Redesigning a nanobody against a Desmospora iron-sulfur cluster assembly protein

The surface this nanobody covered on its target, an iron-sulfur cluster assembly protein from Desmospora, had three parts. A short helix presented a leucine and a tyrosine, an arginine stood just ahead of that helix, and the start of the chain lay near a leucine on a strand. No experiment contributed here: the structures and the effects on binding were all predicted by computation.

Target sequence: MEVIIEPNTHQRLMECRPTTDAALRLAALHEGCGCGATLLYEMNWDLPQPDDLRQEVGSITVVVDRESALYFDSTLQVEHLPDANGFSLKSANQIYLSNTAL

Starting nanobody sequence: QVQLVESGGGLVQAGGSLRLSCAASGFTSSKGIFWWYRQAPGKEREWVAAIYTNSDRSWYADSVKGRFTISRDNAKNTVYLQMNSLKPEDTAVYYCNVASLDSSREFLSYWGQGTQVTVSA

Folding the sequences together gives this model.
Amino acid sequence: MEVIIEPNTHQRLMECRPTTDAALRLAALHEGCGCGATLLYEMNWDLPQPDDLRQEVGSITVVVDRESALYFDSTLQVEHLPDANGFSLKSANQIYLSNTAL
Amino acid sequence: QVQLVESGGGLVQAGGSLRLSCAASGFTSSKGIFWWYRQAPGKEREWVAAIYTNSDRSWYADSVKGRFTISRDNAKNTVYLQMNSLKPEDTAVYYCNVASLDSSREFLSYWGQGTQVTVSA
């Protein structure tokens, strides 16, 4: 999985980052029972874990656990949304998060 | 029924090279991740490399970056680990793993039995 962060979005992420060792976690979580569970996506700051897939994008470390990695497309874009004061996470095929606060 | 079979392990002198293979029979998902893990005696199992089943995007642990290369051959349903500039610290049992989603998009993970790599000084 490759994460694309444009320079303006990167700057806003750096301003929001709570500590210098925090990583941007991308997660896919199951809600409800497995027979019809809704898949929820999250993007939030977290500490890296040993089994994370890790990517450095400028000064931002992006992490994803091995299970969540299967639910995301191979190329993702994180964008700052100035009018909504939040961030989006999407691929060419899907919007995972239309607006989330960091 | 998915089976993973590792091969290519053995004894090699430090500075040498080995190529591990993992044949994945019965695996039919177009989306997944192949992993190489290793476990040295008395240590926890650790990942060393990963590659998508459907792209060339790969990852390496810092301890092997620049020395190991993961690759795959989709026609043979096989993943490889080229290990160069081997060190005694690379001595371990190497395991192949494939992680994928089933038709209901539930997580599946399959492990091989492992192949021994021994690097002598």

Residues are numbered sequentially along each chain, without an antibody numbering scheme. In the starting model, the nanobody met the target's helix with K31 and I33 of CDR1 and with L101, R105 and F107 of CDR3. Its CDR2 residues Y52, R57 and W59 gathered around target M1. Target R66 lay against the binder's W35 and formed hydrogen bonds with its Y37 and N97, while framework W47 reached the backbone of target P50. Each candidate was built on the current lead, meaning the best design up to that point.

The first candidate combined G32A in CDR1 with S109A in CDR3 and was predicted to bind worse than the starting design. The glycine had only grazed target L70, and the serine had made similarly faint contact with target R66. The variant could not be placed reliably on the target, so there were no new contacts to interpret, and the loss could not be assigned to either replacement. Neither was kept.

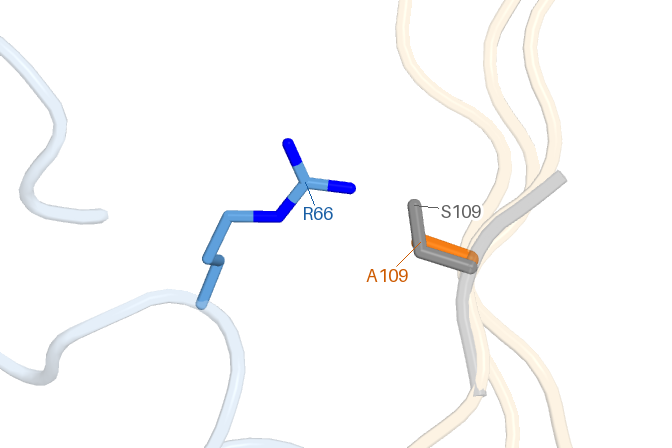
Binder replacement S109A near target R66, with the old side chain in gray, the new one in orange and the target in blue. The close-ups each come from a single predicted structure, whose polar contacts are dashed; the text goes by what most predictions agree on, which may be fewer bonds.

With K31W, in CDR1, predicted affinity fell. The lysine had donated hydrogen bonds to the backbone of target L70 and F72, at the end of the helix. Carbonyls exposed at a helix end are natural partners for a flexible, positively charged side chain, and a bulky indole may have been a poor substitute. The model gave no dependable position for this variant against which to check that idea, and the starting design remained the current lead.

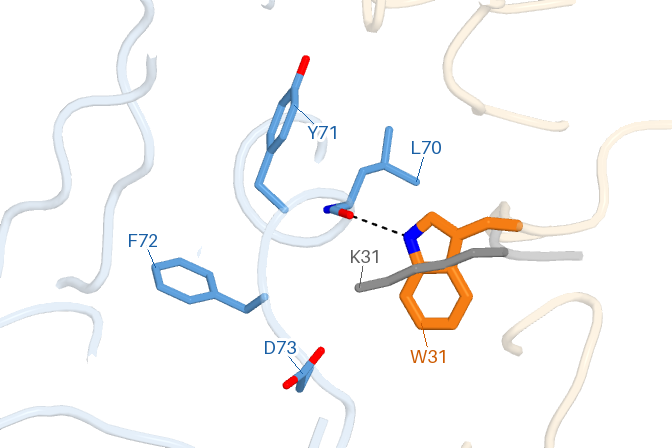
Binder replacement K31W beside target L70, Y71, F72 and D73.

The candidate carrying S109D was predicted to bind better. Where the serine in CDR3 had scarcely reached target R66, the aspartate formed a salt bridge with it. That arginine already had neutral hydrogen-bond partners in the binder's Y37 and N97, and the likely benefit was to give it a countercharge as well. S109D was carried forward.

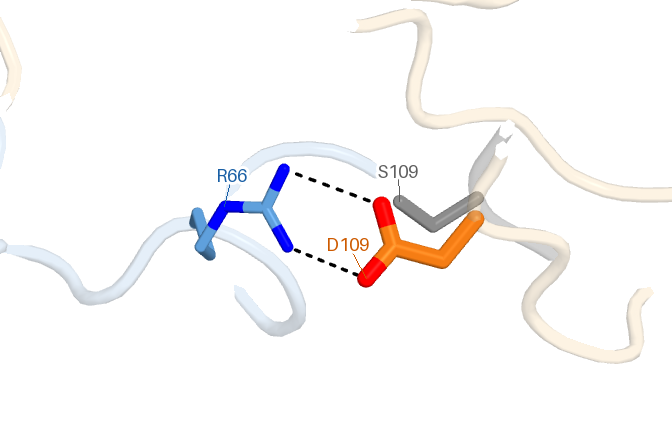
Binder replacement S109D with target R66.

On that background, F107Y in CDR3 made predicted binding stronger. The phenylalanine had rested against E67 and L70 on the target's helix. Tyrosine preserved both contacts and added a hydrogen bond to target R66. Its hydroxyl may have helped by engaging a nearby polar group at no cost in packing, although this comparison did not show that such a bond was required. The current lead now held Y107 and D109.

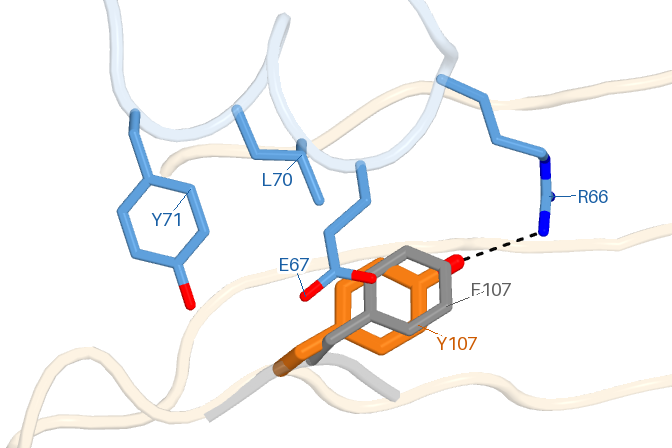
Binder replacement F107Y among target R66, E67, L70 and Y71.

When G32A was tried by itself, predicted binding was reduced. Alanine, like glycine, made only glancing contact with target L70, so the contacts did not explain the result. Glycine allows backbone conformations and tight spaces that other residues do not, and CDR1 may have depended on one of those properties. The glycine stayed.

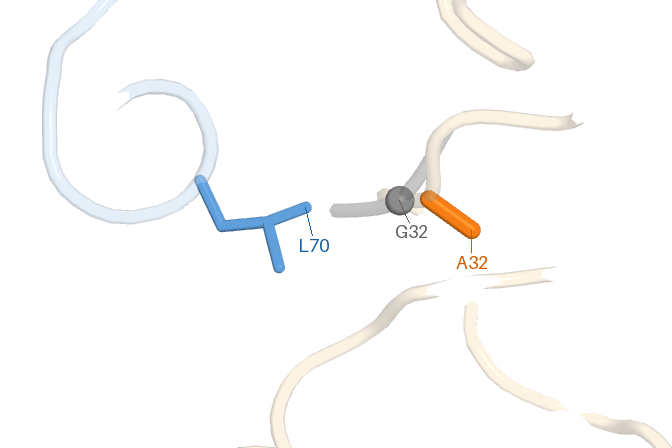
Binder replacement G32A near target L70.

The next candidate paired R57L in CDR2 with R105W in CDR3, and predicted affinity fell sharply. Binder position 57 gave up its hydrogen bond to the backbone of target M1 and instead lay against target M1 and S74, and the binder's Y52 also picked up contact with that serine. At binder position 105, the main-chain hydrogen bond to target Y71 survived, and the tryptophan added packing against the same tyrosine. The extra packing evidently did not bring a better prediction, but the two replacements could not be judged separately. Both were dropped.

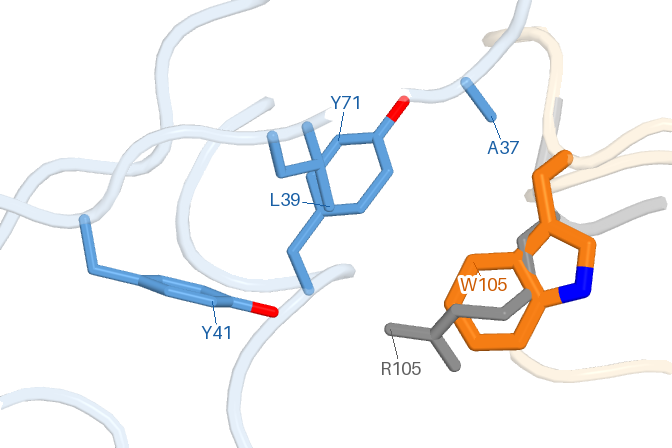
Binder replacement R105W with target A37, L39, Y41 and Y71.

Reversing a charge in CDR2 with R57E gave weaker predicted binding. The glutamate still formed a hydrogen bond with the backbone of target M1 and also packed against that residue, so no lost contact accounted for the decline. One possibility was that a negative charge at this position sat unfavorably near the target's E2. The current lead kept its arginine.

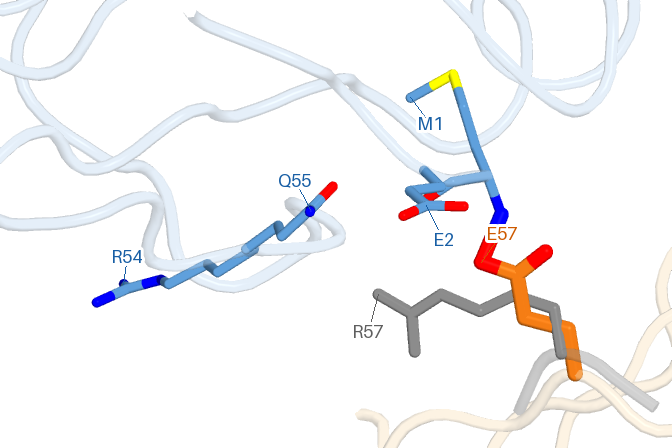
Binder replacement R57E near target M1, E2, R54 and Q55.

N97G, at the base of CDR3, was predicted to bind far worse. The asparagine had been hydrogen-bonded to target R66, and without it no trustworthy arrangement of the complex emerged. Glycine removes the amide and also makes the backbone more flexible, so the replacement could have both deprived the arginine of a partner and loosened the loop. It was discarded.

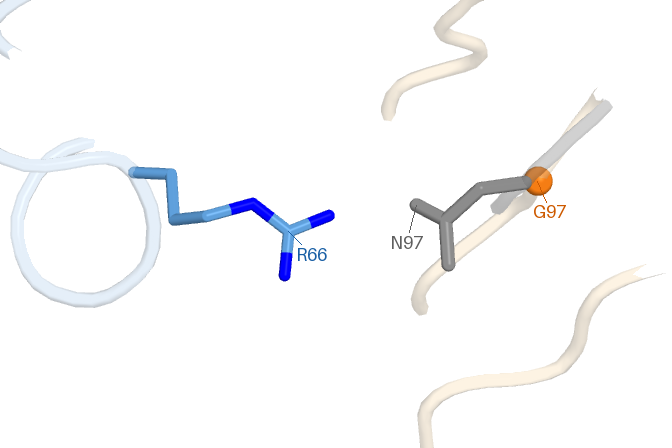
Binder replacement N97G, laid onto the earlier design's pose, with target R66.

Predicted binding was also much weaker with L101F in CDR3. The leucine had nestled against target L70 and Y71, the hydrophobic face of the helix, whereas the placement of the phenylalanine variant was uncertain. Since both side chains are nonpolar, shape was the more plausible difficulty: a larger, flat ring may not have fitted where the branched leucine did. L101 was retained.

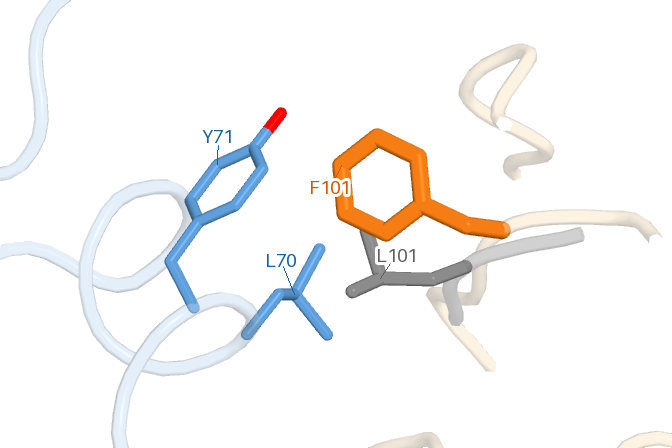
Binder replacement L101F beside target L70 and Y71.

Y107I left predicted binding essentially unchanged. The isoleucine lost the hydrogen bond to target R66 but kept contact with target E67 and L70 and extended it to Y71. Other parts of the interface shifted too. Binder K31 traded its packing against target L70 for a salt bridge with target D73, and binder W47 gained a hydrogen bond to the backbone of target D51 along with contact to target L53. These gains may have offset the missing hydroxyl, which suggested more than one workable way to fill this position. The current lead kept Y107.

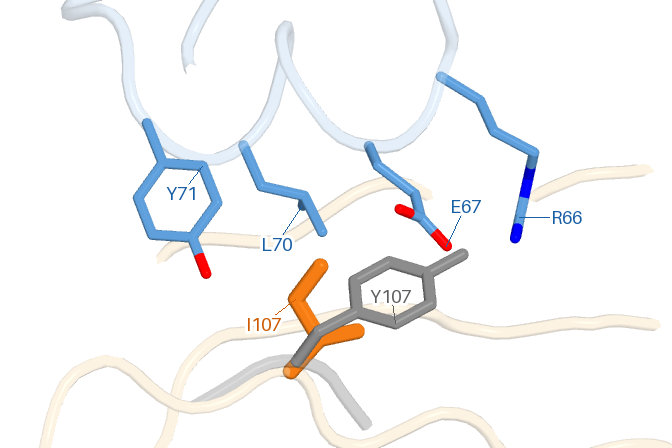
Binder replacement Y107I among target R66, E67, L70 and Y71.

The K31T candidate was predicted to bind worse. In the current lead, the lysine lay along target L70 and formed a hydrogen bond with the backbone of target F72. Threonine lost that bond and only brushed the leucine. With both a large aromatic and a small polar replacement faring worse, the position seemed to favor lysine's combination of reach, flexibility and a charged tip. K31 stayed in place.

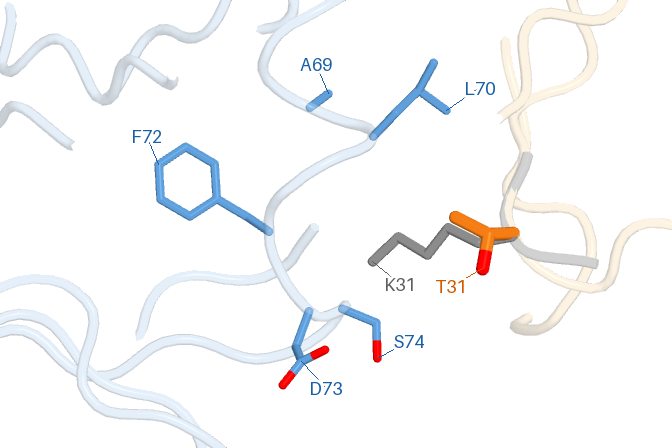
Binder replacement K31T with target A69, L70, F72, D73 and S74.

Predicted affinity rose with S100F in CDR3. Serine and phenylalanine each made only marginal contact with target L70, so the direct contacts offered no explanation. A more hydrophobic residue might have helped to organize the loop that presented the neighboring L101, but that remained a conjecture. F100 joined Y107 and D109 in the current lead.

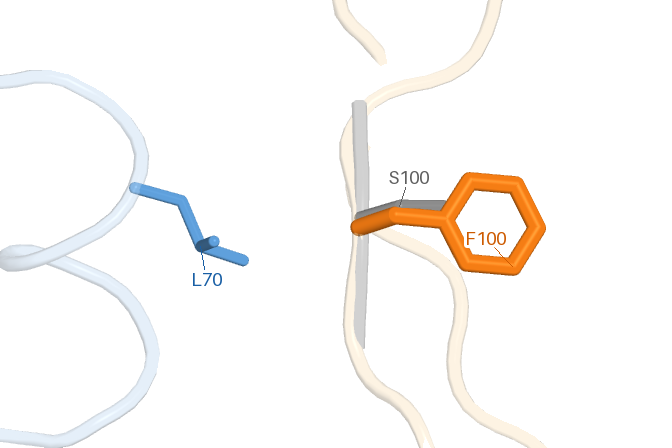
Binder replacement S100F near target L70.

With R57I, predicted binding was about the same. The hydrogen bond to the backbone of target M1 gave way to packing against target M1 and S74, and binder Y52 also came into contact with that serine. It looked like an even exchange of a polar interaction for a nonpolar one, implying that the arginine was dispensable. This candidate did not displace the current lead.

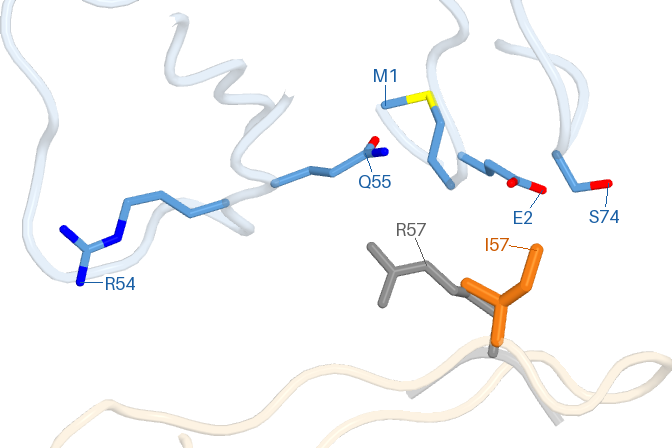
Binder replacement R57I with target M1, E2, R54, Q55 and S74.

Y52E and R57I, made together in CDR2, improved predicted binding. The glutamate kept the hydrogen bond that the tyrosine had made to the backbone of target M1 but lost the ring's packing, while the isoleucine exchanged the arginine's hydrogen bond for contact with that methionine. Because R57I alone had been neutral on the same background, the comparison pointed to Y52E, at least in the company of I57. M1 begins the modelled target chain, so a carboxylate may have suited its free amino group while the isoleucine supplied hydrophobic contact. Both replacements were carried forward.

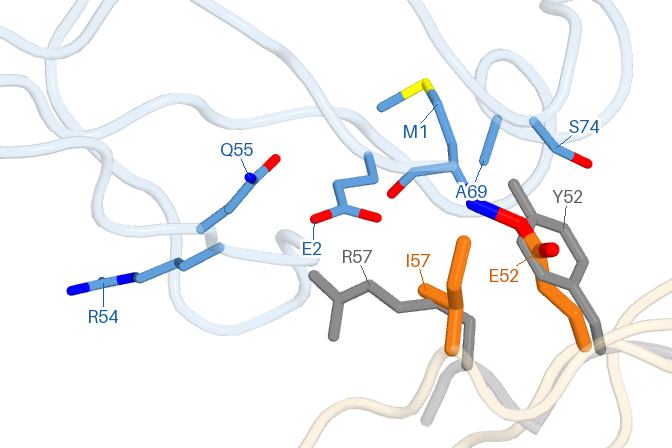
Binder replacements Y52E and R57I with target M1, E2, R54, Q55, A69 and S74.

I57F made no appreciable difference to predicted affinity. The phenylalanine retained contact with target M1 and spread onto target E2 and Q55, and binder E52 also settled against the methionine. The broader footprint brought no evident advantage, perhaps because isoleucine already provided the contact that mattered. The current lead kept I57.

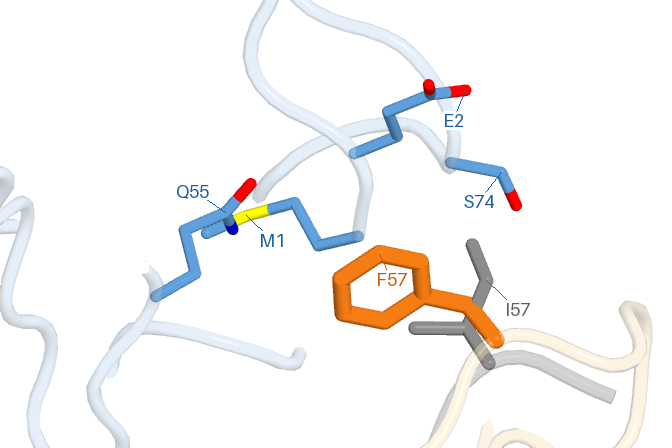
Binder replacement I57F beside target M1, E2, Q55 and S74.

For the I57Q candidate, predicted binding was weaker. The isoleucine had sat against target M1, whereas the glutamine only skimmed target M1 and E2. It apparently supplied neither the hydrophobic contact of isoleucine and phenylalanine nor the hydrogen bond that arginine had once made. The replacement was not kept.

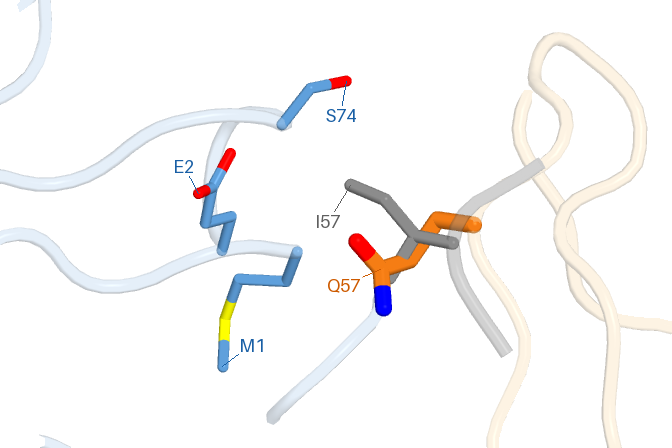
Binder replacement I57Q near target M1, E2 and S74.

W35E, in CDR1, greatly reduced predicted binding. The tryptophan had spanned target L53 and R66. Glutamate stayed against the arginine and formed a salt bridge with it, but no longer reached the leucine. Meanwhile, binder N97 and Y107 both lost their hydrogen bonds to target R66, and binder W47 shifted its packing from target D51 onto that arginine. The new ion pair probably could not repay the loss of a broad aromatic surface and the disruption of an established network, particularly as binder D109 already supplied a countercharge. W35 was retained.

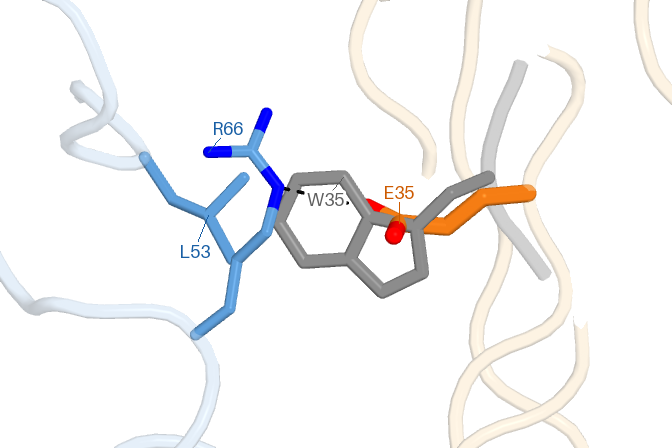
Binder replacement W35E with target L53 and R66.

After F100V, predicted binding was effectively unchanged. Valine remained at the fringe of target L70, as phenylalanine had. An aromatic ring therefore seemed unnecessary, and the earlier gain over serine may have reflected a general preference for a nonpolar residue at this point in CDR3. The current lead kept F100.

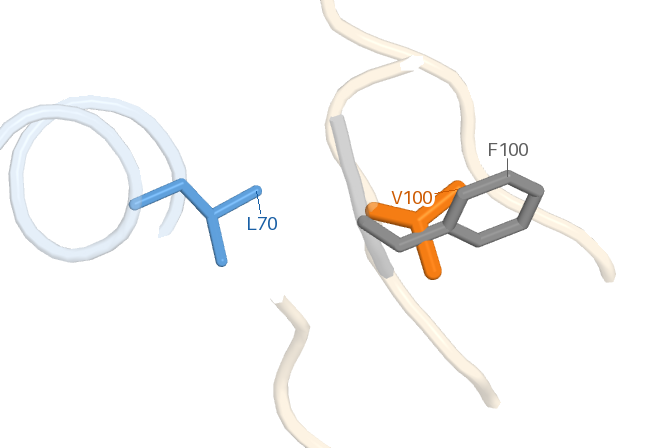
Binder replacement F100V near target L70.

The best design overall was the candidate that added Y52E and R57I to the previously retained S109D, F107Y and S100F. It was predicted to bind far better than the starting nanobody, and its interface was modelled with confidence.

Final nanobody sequence: QVQLVESGGGLVQAGGSLRLSCAASGFTSSKGIFWWYRQAPGKEREWVAAIETNSDISWYADSVKGRFTISRDNAKNTVYLQMNSLKPEDTAVYYCNVAFLDSSREYLDYWGQGTQVTVSA

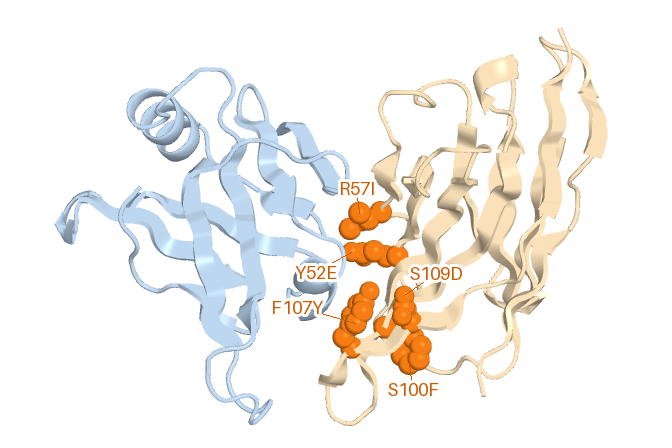
The whole final complex, with the target in pale blue, the binder in pale orange and the side chains that differ from the start as orange spheres.

Taken together, the predictions favored a binder that surrounded target R66 with complementary side chains: a broad aromatic at W35 that also covered target L53, hydrogen-bond partners at Y37 and N97, and a carboxylate at D109. The placement of the charge mattered, since a salt bridge from binder position 109 raised predicted affinity, while one from position 35 came with a large loss. Against target L70 and Y71 on the helix, the favored binder kept aliphatic I33 and L101, with tyrosine or isoleucine at 107, a main-chain hydrogen bond from 105, and a lysine at 31 to reach the backbone at the helix end. A nonpolar residue at binder position 100 was preferred despite making little direct contact.

Around target M1, the predictions favored glutamate at binder position 52 together with isoleucine or phenylalanine at 57, alongside W59, which, like I33, Y37 and W47, was never varied. They argued against glutamate or glutamine at 57, tryptophan or threonine at 31, alanine at 32, and the pairing of R57L with R105W. The largest predicted losses from single replacements came from exchanging W35 for an acid, removing the side chain of N97 and enlarging L101 to a ring, which made those the binder residues most worth preserving.